Scientist: A lysine on a target loop lies against a cluster of oily and charged binder side chains. It belongs to a bacterial glyoxalase/bleomycin resistance protein/dioxygenase, and the starting design is a helical minibinder of 76 residues.

Target: MIGYITLGSNDIDRAGAFYEQIFKIMDVKKIFTDERSIAWAKDKKSVIFTIIRPYNGEMASVGNGTMVALQASSKQQVDQLYAKSLALGASDEGAPGIRSGGFYCAYIRDLDGNKLNFHFNPNAS

Starting design: SREVARLLQEILKNALTKEEAKRVIDRLRRNFSASQIAEALKDPKIQEQFRNLFDEDDSEEDIARVLMIHLMIRFQ

Folding the sequences together gives this model.
Amino acid sequence: MIGYITLGSNDIDRAGAFYEQIFKIMDVKKIFTDERSIAWAKDKKSVIFTIIRPYNGEMASVGNGTMVALQASSKQQVDQLYAKSLALGASDEGAPGIRSGGFYCAYIRDLDGNKLNFHFNPNAS
Amino acid sequence: SREVARLLQEILKNALTKEEAKRVIDRLRRNFSASQIAEALKDPKIQEQFRNLFDEDDSEEDIARVLMIHLMIRFQ
């Protein structure tokens, strides 16, 4: 359903370095880079995750209520992603723990303020 | 148009036949001009990354999809 997403950045080299480390943990590969964007995907059929400088040349900003939820492979991977994010300078938006509905979740904001969730469903039905 | 199809095939010679490259370019041309497509394919970063990304195991459809999304991002 989702073909690709773009998240804005005011320093795409810095954002690129951040997401390269996060996606290394998740085994997600960089697929292309140009002057204004960096993109990753799990494979060629998967959703393409993109960091981009806005086309109009204005400062990137974050829409209130926008969040990208990244599916982790285990509770341990949620912990690892959260800890790595904070070590790289991300902001804490919620430490790992069980949330309503039984999912194990953590929340951060990247270096441009974009909100992310890392989650794992330990009770896959 | 023939020039961009030739360029695509040269970059992706291990993943696309000449005929497949023409079909991919024809598909992209429905949404982007030849000059837009050429601009993207002449970008050295794109050439290197796509040469390393795609191989004979990738379908024409998957290659066209990734190229289309790149063009949408580049010219959006």

Colleague: That lysine is K44. The binder's fourth and fifth helices also cover target strands carrying Y4, F32 and D34. All structures and binding changes here are computed, and none is confirmed by measurement.

Scientist: Each variant is compared with the baseline, the best design so far. What about Q to H at position 9, in the first helix, with no steady target contact?

Colleague: Predicted binding is essentially unchanged. Histidine makes no steady contact either, and the baseline stays.

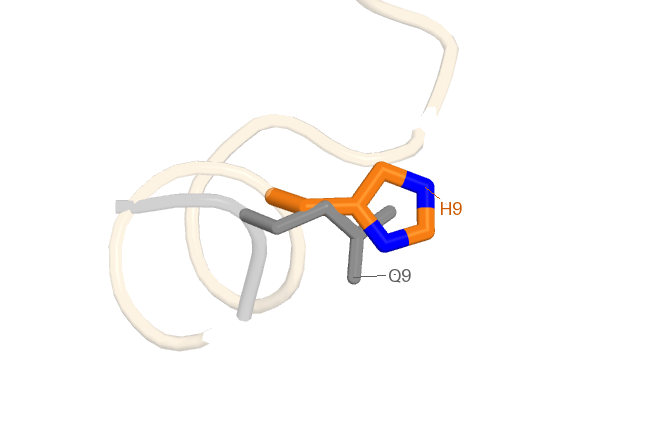
Q to H at binder position 9, with no target residue near enough to draw; close-ups show old side chains gray, new ones orange and target residues blue. Each close-up shows one of several predicted models, with close polar atoms joined by dashes; the description keeps to bonds found in a majority of the models.

Scientist: Take L to F at position 53 with D to I at position 58. L53, in helix four, rests against target I31 and K44, and its backbone hydrogen-bonds to K44. D58, in a loop, forms a salt bridge with that lysine.

Colleague: The pair ranks far worse and cannot be placed reliably on the target. Isoleucine cannot pair with a charge, and phenylalanine may crowd the site, but their effects are inseparable here.

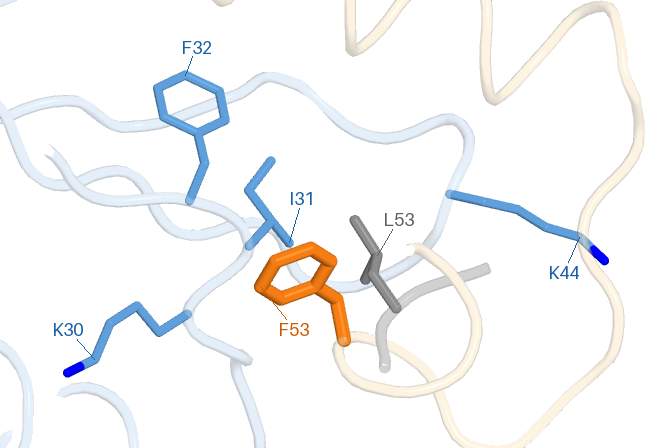
L to F at position 53, with target K30, I31, F32 and K44.

Scientist: And D to Y at position 62, in helix five, where the aspartate forms a salt bridge with target K45?

Colleague: That is expected to hurt. Tyrosine lies against K44 instead, while binder L53 loses its hold on K44 and Q49 loses a hydrogen bond to target T33. Probably both the missing charge and the intruding ring matter.

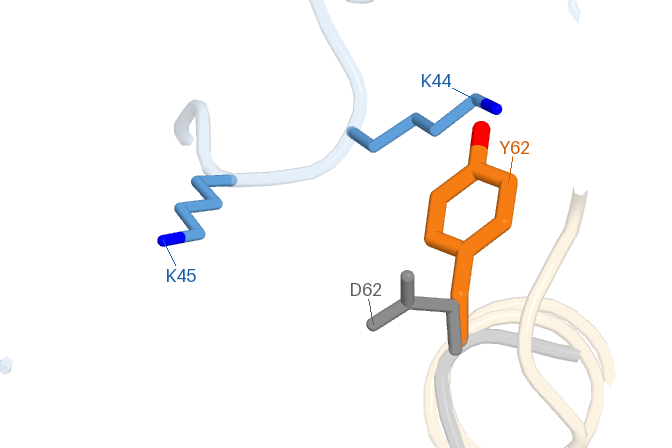
D to Y at position 62, with target K44 and K45.

Scientist: Suppose we combine D to N at position 58, the partner of target K44, with Q to M at position 76, which only grazes target Y4, R36 and Y55?

Colleague: Predicted binding is reduced. N58 hardly reaches K44, and M76 just brushes Y55. Asparagine keeps aspartate's shape without its charge, so the lost salt bridge is the likelier cause, though it is not isolated.

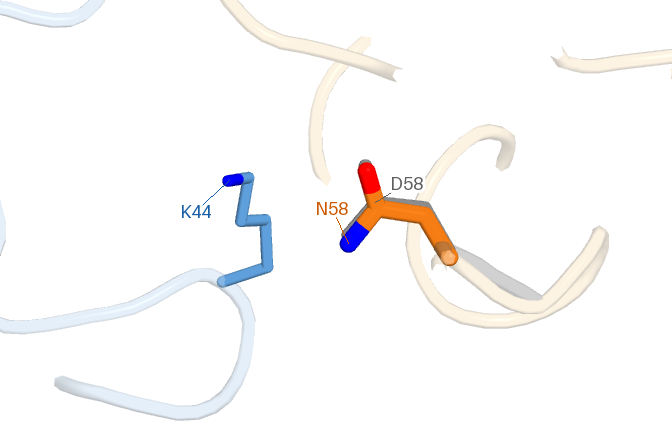
D to N at position 58, with target K44.

Scientist: How about L to I at position 67, in helix five but without a steady target contact?

Colleague: It ranks about the same and is not kept. Isoleucine is similarly hydrophobic and also stays clear of the target.

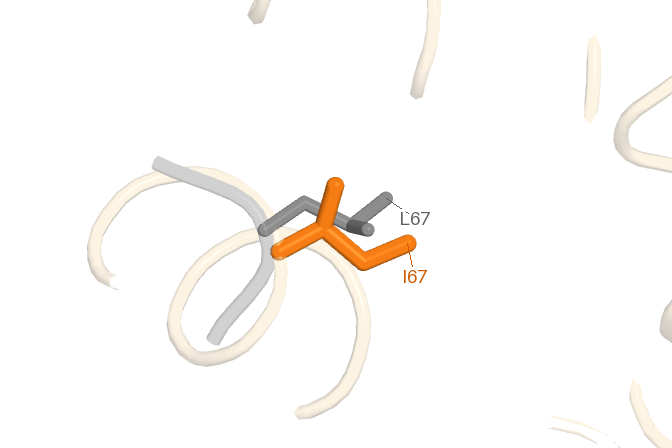
L to I at position 67, with no target residue near enough to draw.

Scientist: Consider Q to K at position 49, L to M at position 53 and F to D at position 75. Q49 touches target F32 and hydrogen-bonds to T33, L53 meets I31 and K44, and F75 skims Y55.

Colleague: Together they are expected to hurt greatly, and no trustworthy binding arrangement emerges. Lysine cannot accept hydrogen bonds as glutamine can, and methionine is floppier than leucine, but any of the three could be responsible.

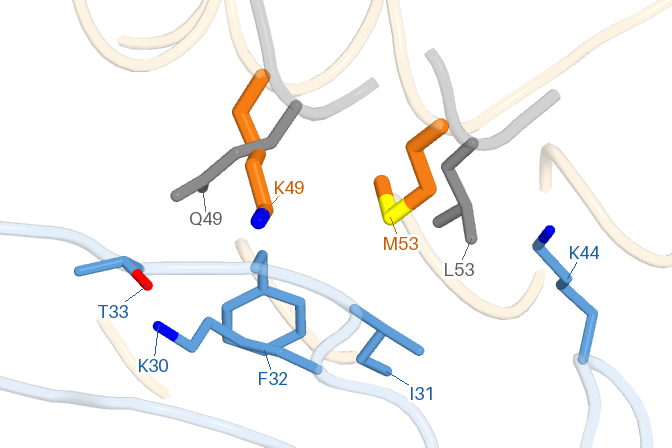
Q to K at position 49 and L to M at position 53, with target I31, F32, T33 and K44.

Scientist: What does S to E at position 35 do? That serine, in helix three, has no lasting target contact.

Colleague: It leaves predicted binding about where it was. The added charge finds no steady partner on the target.

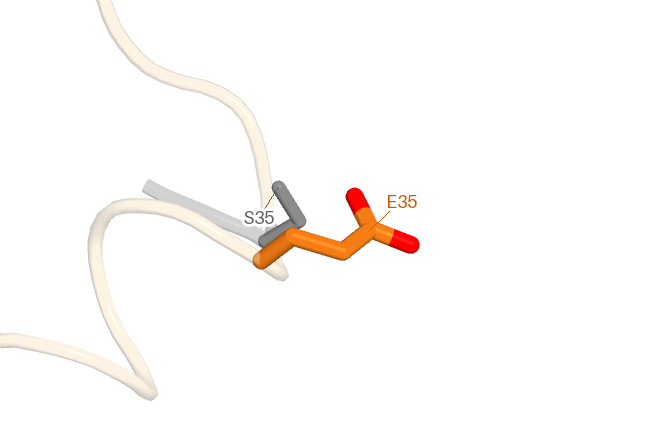
S to E at position 35, with no target residue near enough to draw.

Scientist: Next come L to A at position 53, I to L at position 73 and R to D at position 74. L53 meets target I31 and K44, I73 nestles against Y4, F32 and T50, and R74 pairs with D34.

Colleague: Predicted binding falls sharply, leaving the binder's placement uncertain. Alanine offers less packing surface, leucine branches differently, and aspartate could repel D34. The loss may well be shared.

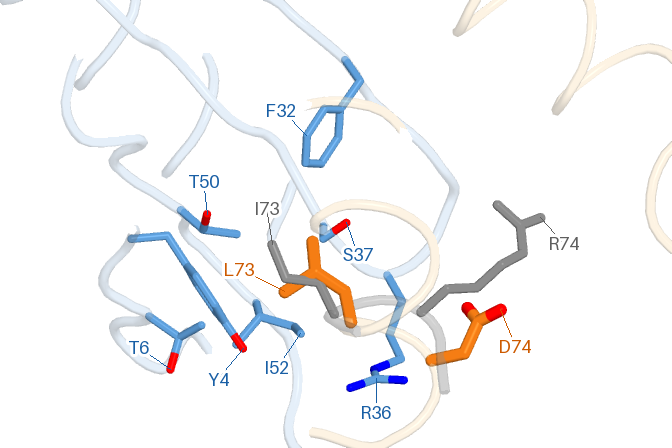
I to L at position 73 and R to D at position 74, with target Y4, F32, R36 and T50.

Scientist: What of H to G at position 70 with R to E at position 74? H70 lies against target F32 and D34, and R74 makes the salt bridge to D34.

Colleague: This variant ranks much worse, with no dependable model of the complex. Glycine removes a ring and tends to loosen helices, while glutamate brings like charges together. Either might explain it.

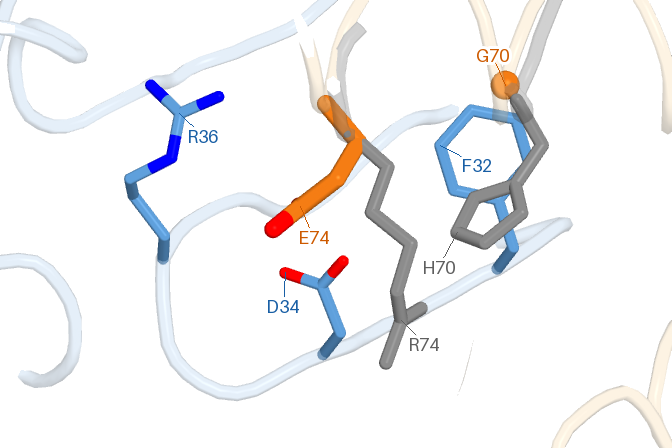
H to G at position 70 and R to E at position 74, with target F32, D34 and R36.

Scientist: And R to E at position 65 alone? This helix-five arginine hydrogen-bonds to the target backbone at G3, K44 and S46.

Colleague: The substitution is expected to hurt. E65 holds no steady contact, binder V66 leaves K44, and Q49 loses a hydrogen bond to T33. Backbone carbonyls need hydrogen-bond donors, which arginine presumably supplies and glutamate cannot.

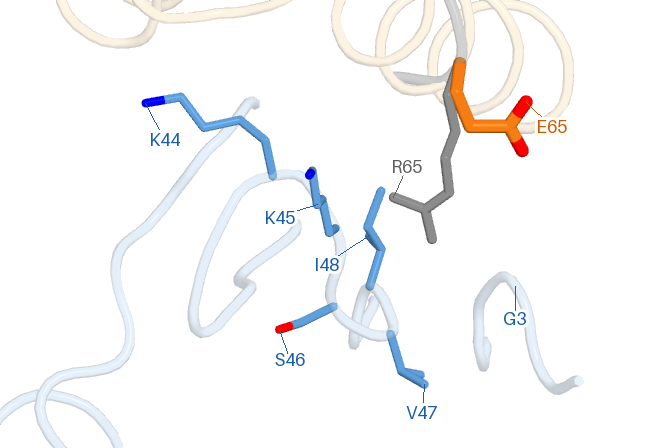
R to E at position 65, with target G3, K44 and S46.

Scientist: Now take K to Y at position 45, Q to H at position 49 and R to S at position 65. The binder's own K45 brushes target T33, Q49 hydrogen-bonds to T33, and R65 grips the target backbone.

Colleague: They rank worse, and where the binder sits is unclear. Serine is probably too short to replace arginine's bonds, although the new rings near T33 could also contribute.

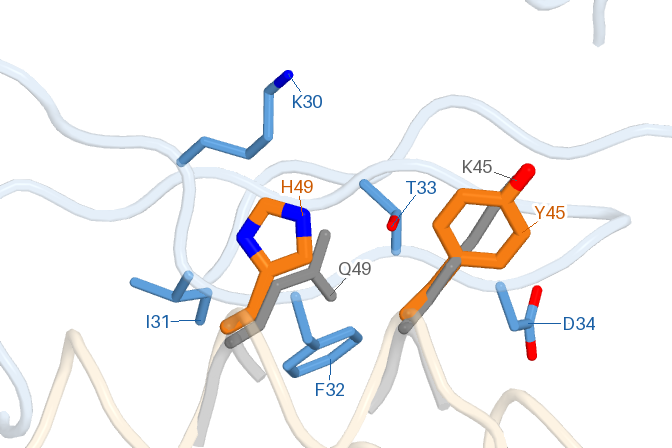
K to Y at position 45 and Q to H at position 49, with target F32, T33 and D34.

Scientist: How do I to K at position 46, M to R at position 72 and R to K at position 74 fare? I46, in helix four, grazes target F32 and T33, M72 leans on Y4, and R74 pairs with D34.

Colleague: Predicted binding is improved, and all three enter the baseline. K46 forms a salt bridge with D34 and a hydrogen bond to the T33 backbone. R72 only skims Y4, K74 loses the salt bridge, and packing around F32 shifts. The new K46 contacts plausibly outweigh the losses, but no variant tests that substitution alone.

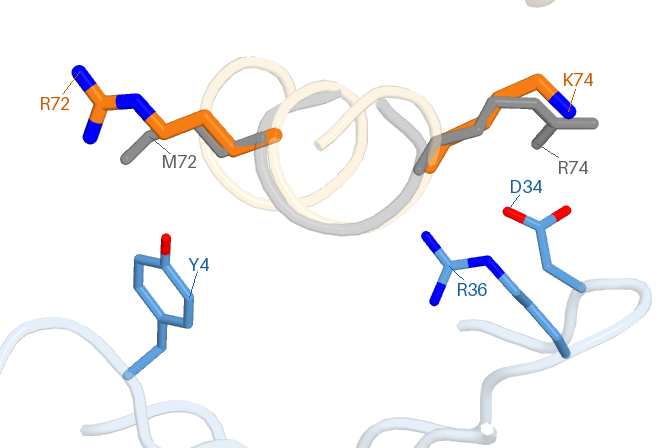
M to R at position 72 and R to K at position 74, with target Y4, D34 and R36.

Scientist: From there, what about F to D at position 54, R to L at position 65 and K to E at position 74? F54, in a loop, presses on target K44, R65 bonds to the target backbone, and K74 lightly touches D34, R36 and Y55.

Colleague: The combination ranks far worse and yields no reliable placement. It removes an aromatic contact, strips out hydrogen-bond donors and puts an acid near D34, each a possible cause.

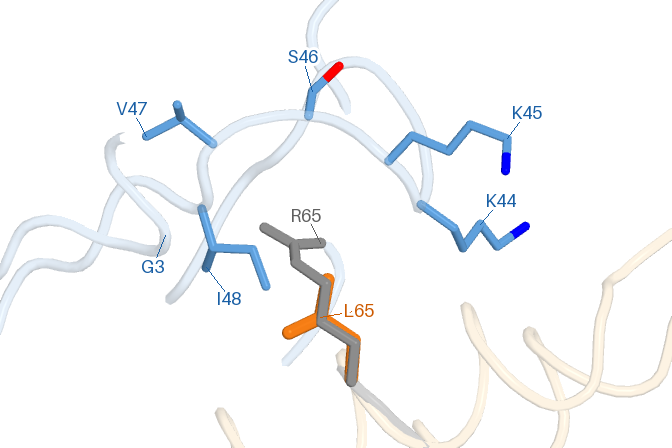
R to L at position 65, laid onto the earlier design's pose, with target G3, K44 and S46.

Scientist: And I to W at position 73? In this baseline, isoleucine sits against target Y4 and T50, with its backbone hydrogen-bonded to R36.

Colleague: Predicted binding is greatly reduced, and the complex becomes uncertain. Tryptophan is probably too bulky to fit between the helix and the target's strands.

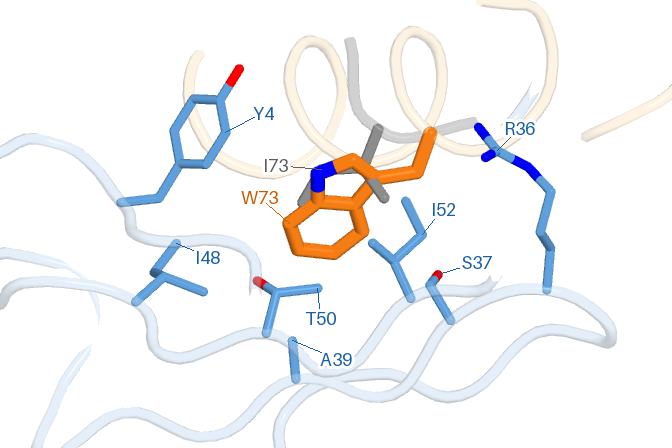
I to W at position 73, with target Y4, R36, T50 and I52.

Scientist: What happens with H to Y at position 70, where the histidine now rests only on target F32?

Colleague: That is expected to help, and it joins the baseline. Y70 lies against F32 and D34 and hydrogen-bonds to D34. Binder Q49 and I73 regain contact with F32 as F50 and L53 lose it. Tyrosine likely suits this spot because its ring covers F32 while its hydroxyl reaches the acid.

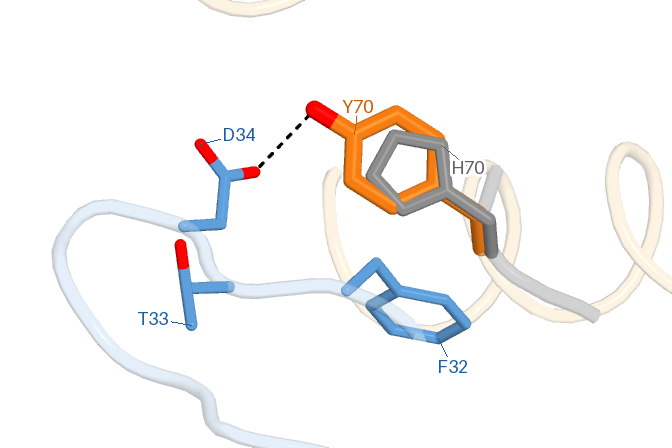
H to Y at position 70, with target F32, T33 and D34.

Scientist: What about V to L at position 4 with A to V at position 40? They sit in helices one and three, without steady target contacts.

Colleague: The variant ranks better, and both are kept. Neither new residue holds a target contact, and Q49 loses a hydrogen bond to T33, so the contacts do not explain the gain.

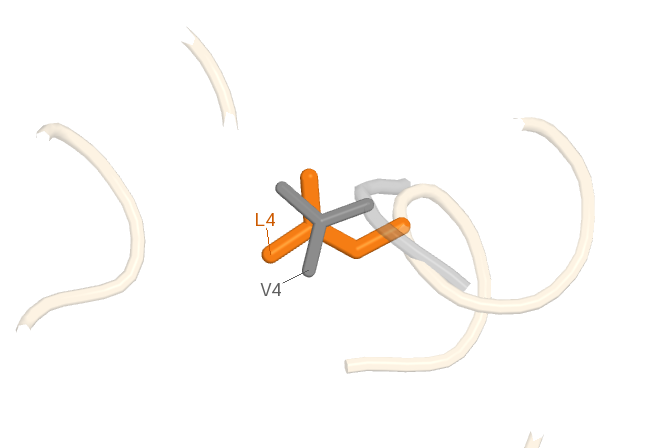
V to L at position 4, with no target residue near enough to draw.

Scientist: Which design is best overall?

Colleague: That one, carrying L4, V40, K46, Y70, R72 and K74. It ranks far better than the start, with a confidently predicted interface in which both K46 and K74 form salt bridges with target D34.

Final design: SRELARLLQEILKNALTKEEAKRVIDRLRRNFSASQIAEVLKDPKKQEQFRNLFDEDDSEEDIARVLMIYLRIKFQ

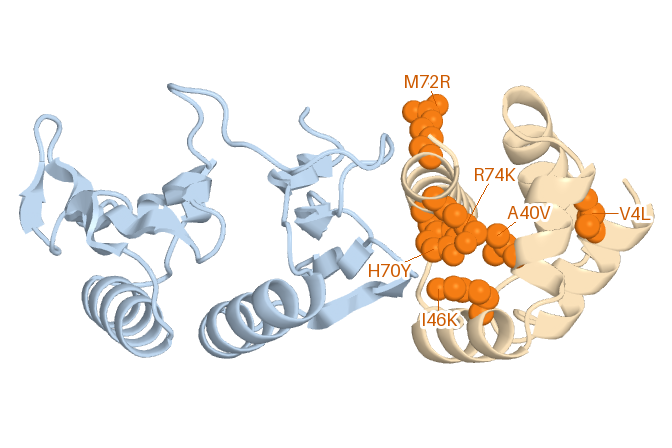
The final complex, with the target pale blue, the binder pale orange and side chains differing from the start as orange spheres.

Scientist: So what does this target want from a binder?

Colleague: The predictions favor matching its charges: aspartates at binder positions 58 and 62 for target K44 and K45, and positive side chains at 46 and 74 for D34. They favor arginine at 65 for the target backbone, tyrosine at 70 for F32 and D34, and compact isoleucine at 73 against Y4, F32 and T50. Binder Q49 by T33, L53 and F54 against K44, and I69 against Y4 and I48 complete the core of the modelled interface.

The clearest things to avoid are a very bulky side chain at 73, an acid at 65 and a ring replacing the charge at 62. Acids at 74, loss of the charge at 58 and replacements at 49 or 53 also look unfavorable, though that evidence comes only from combined substitutions.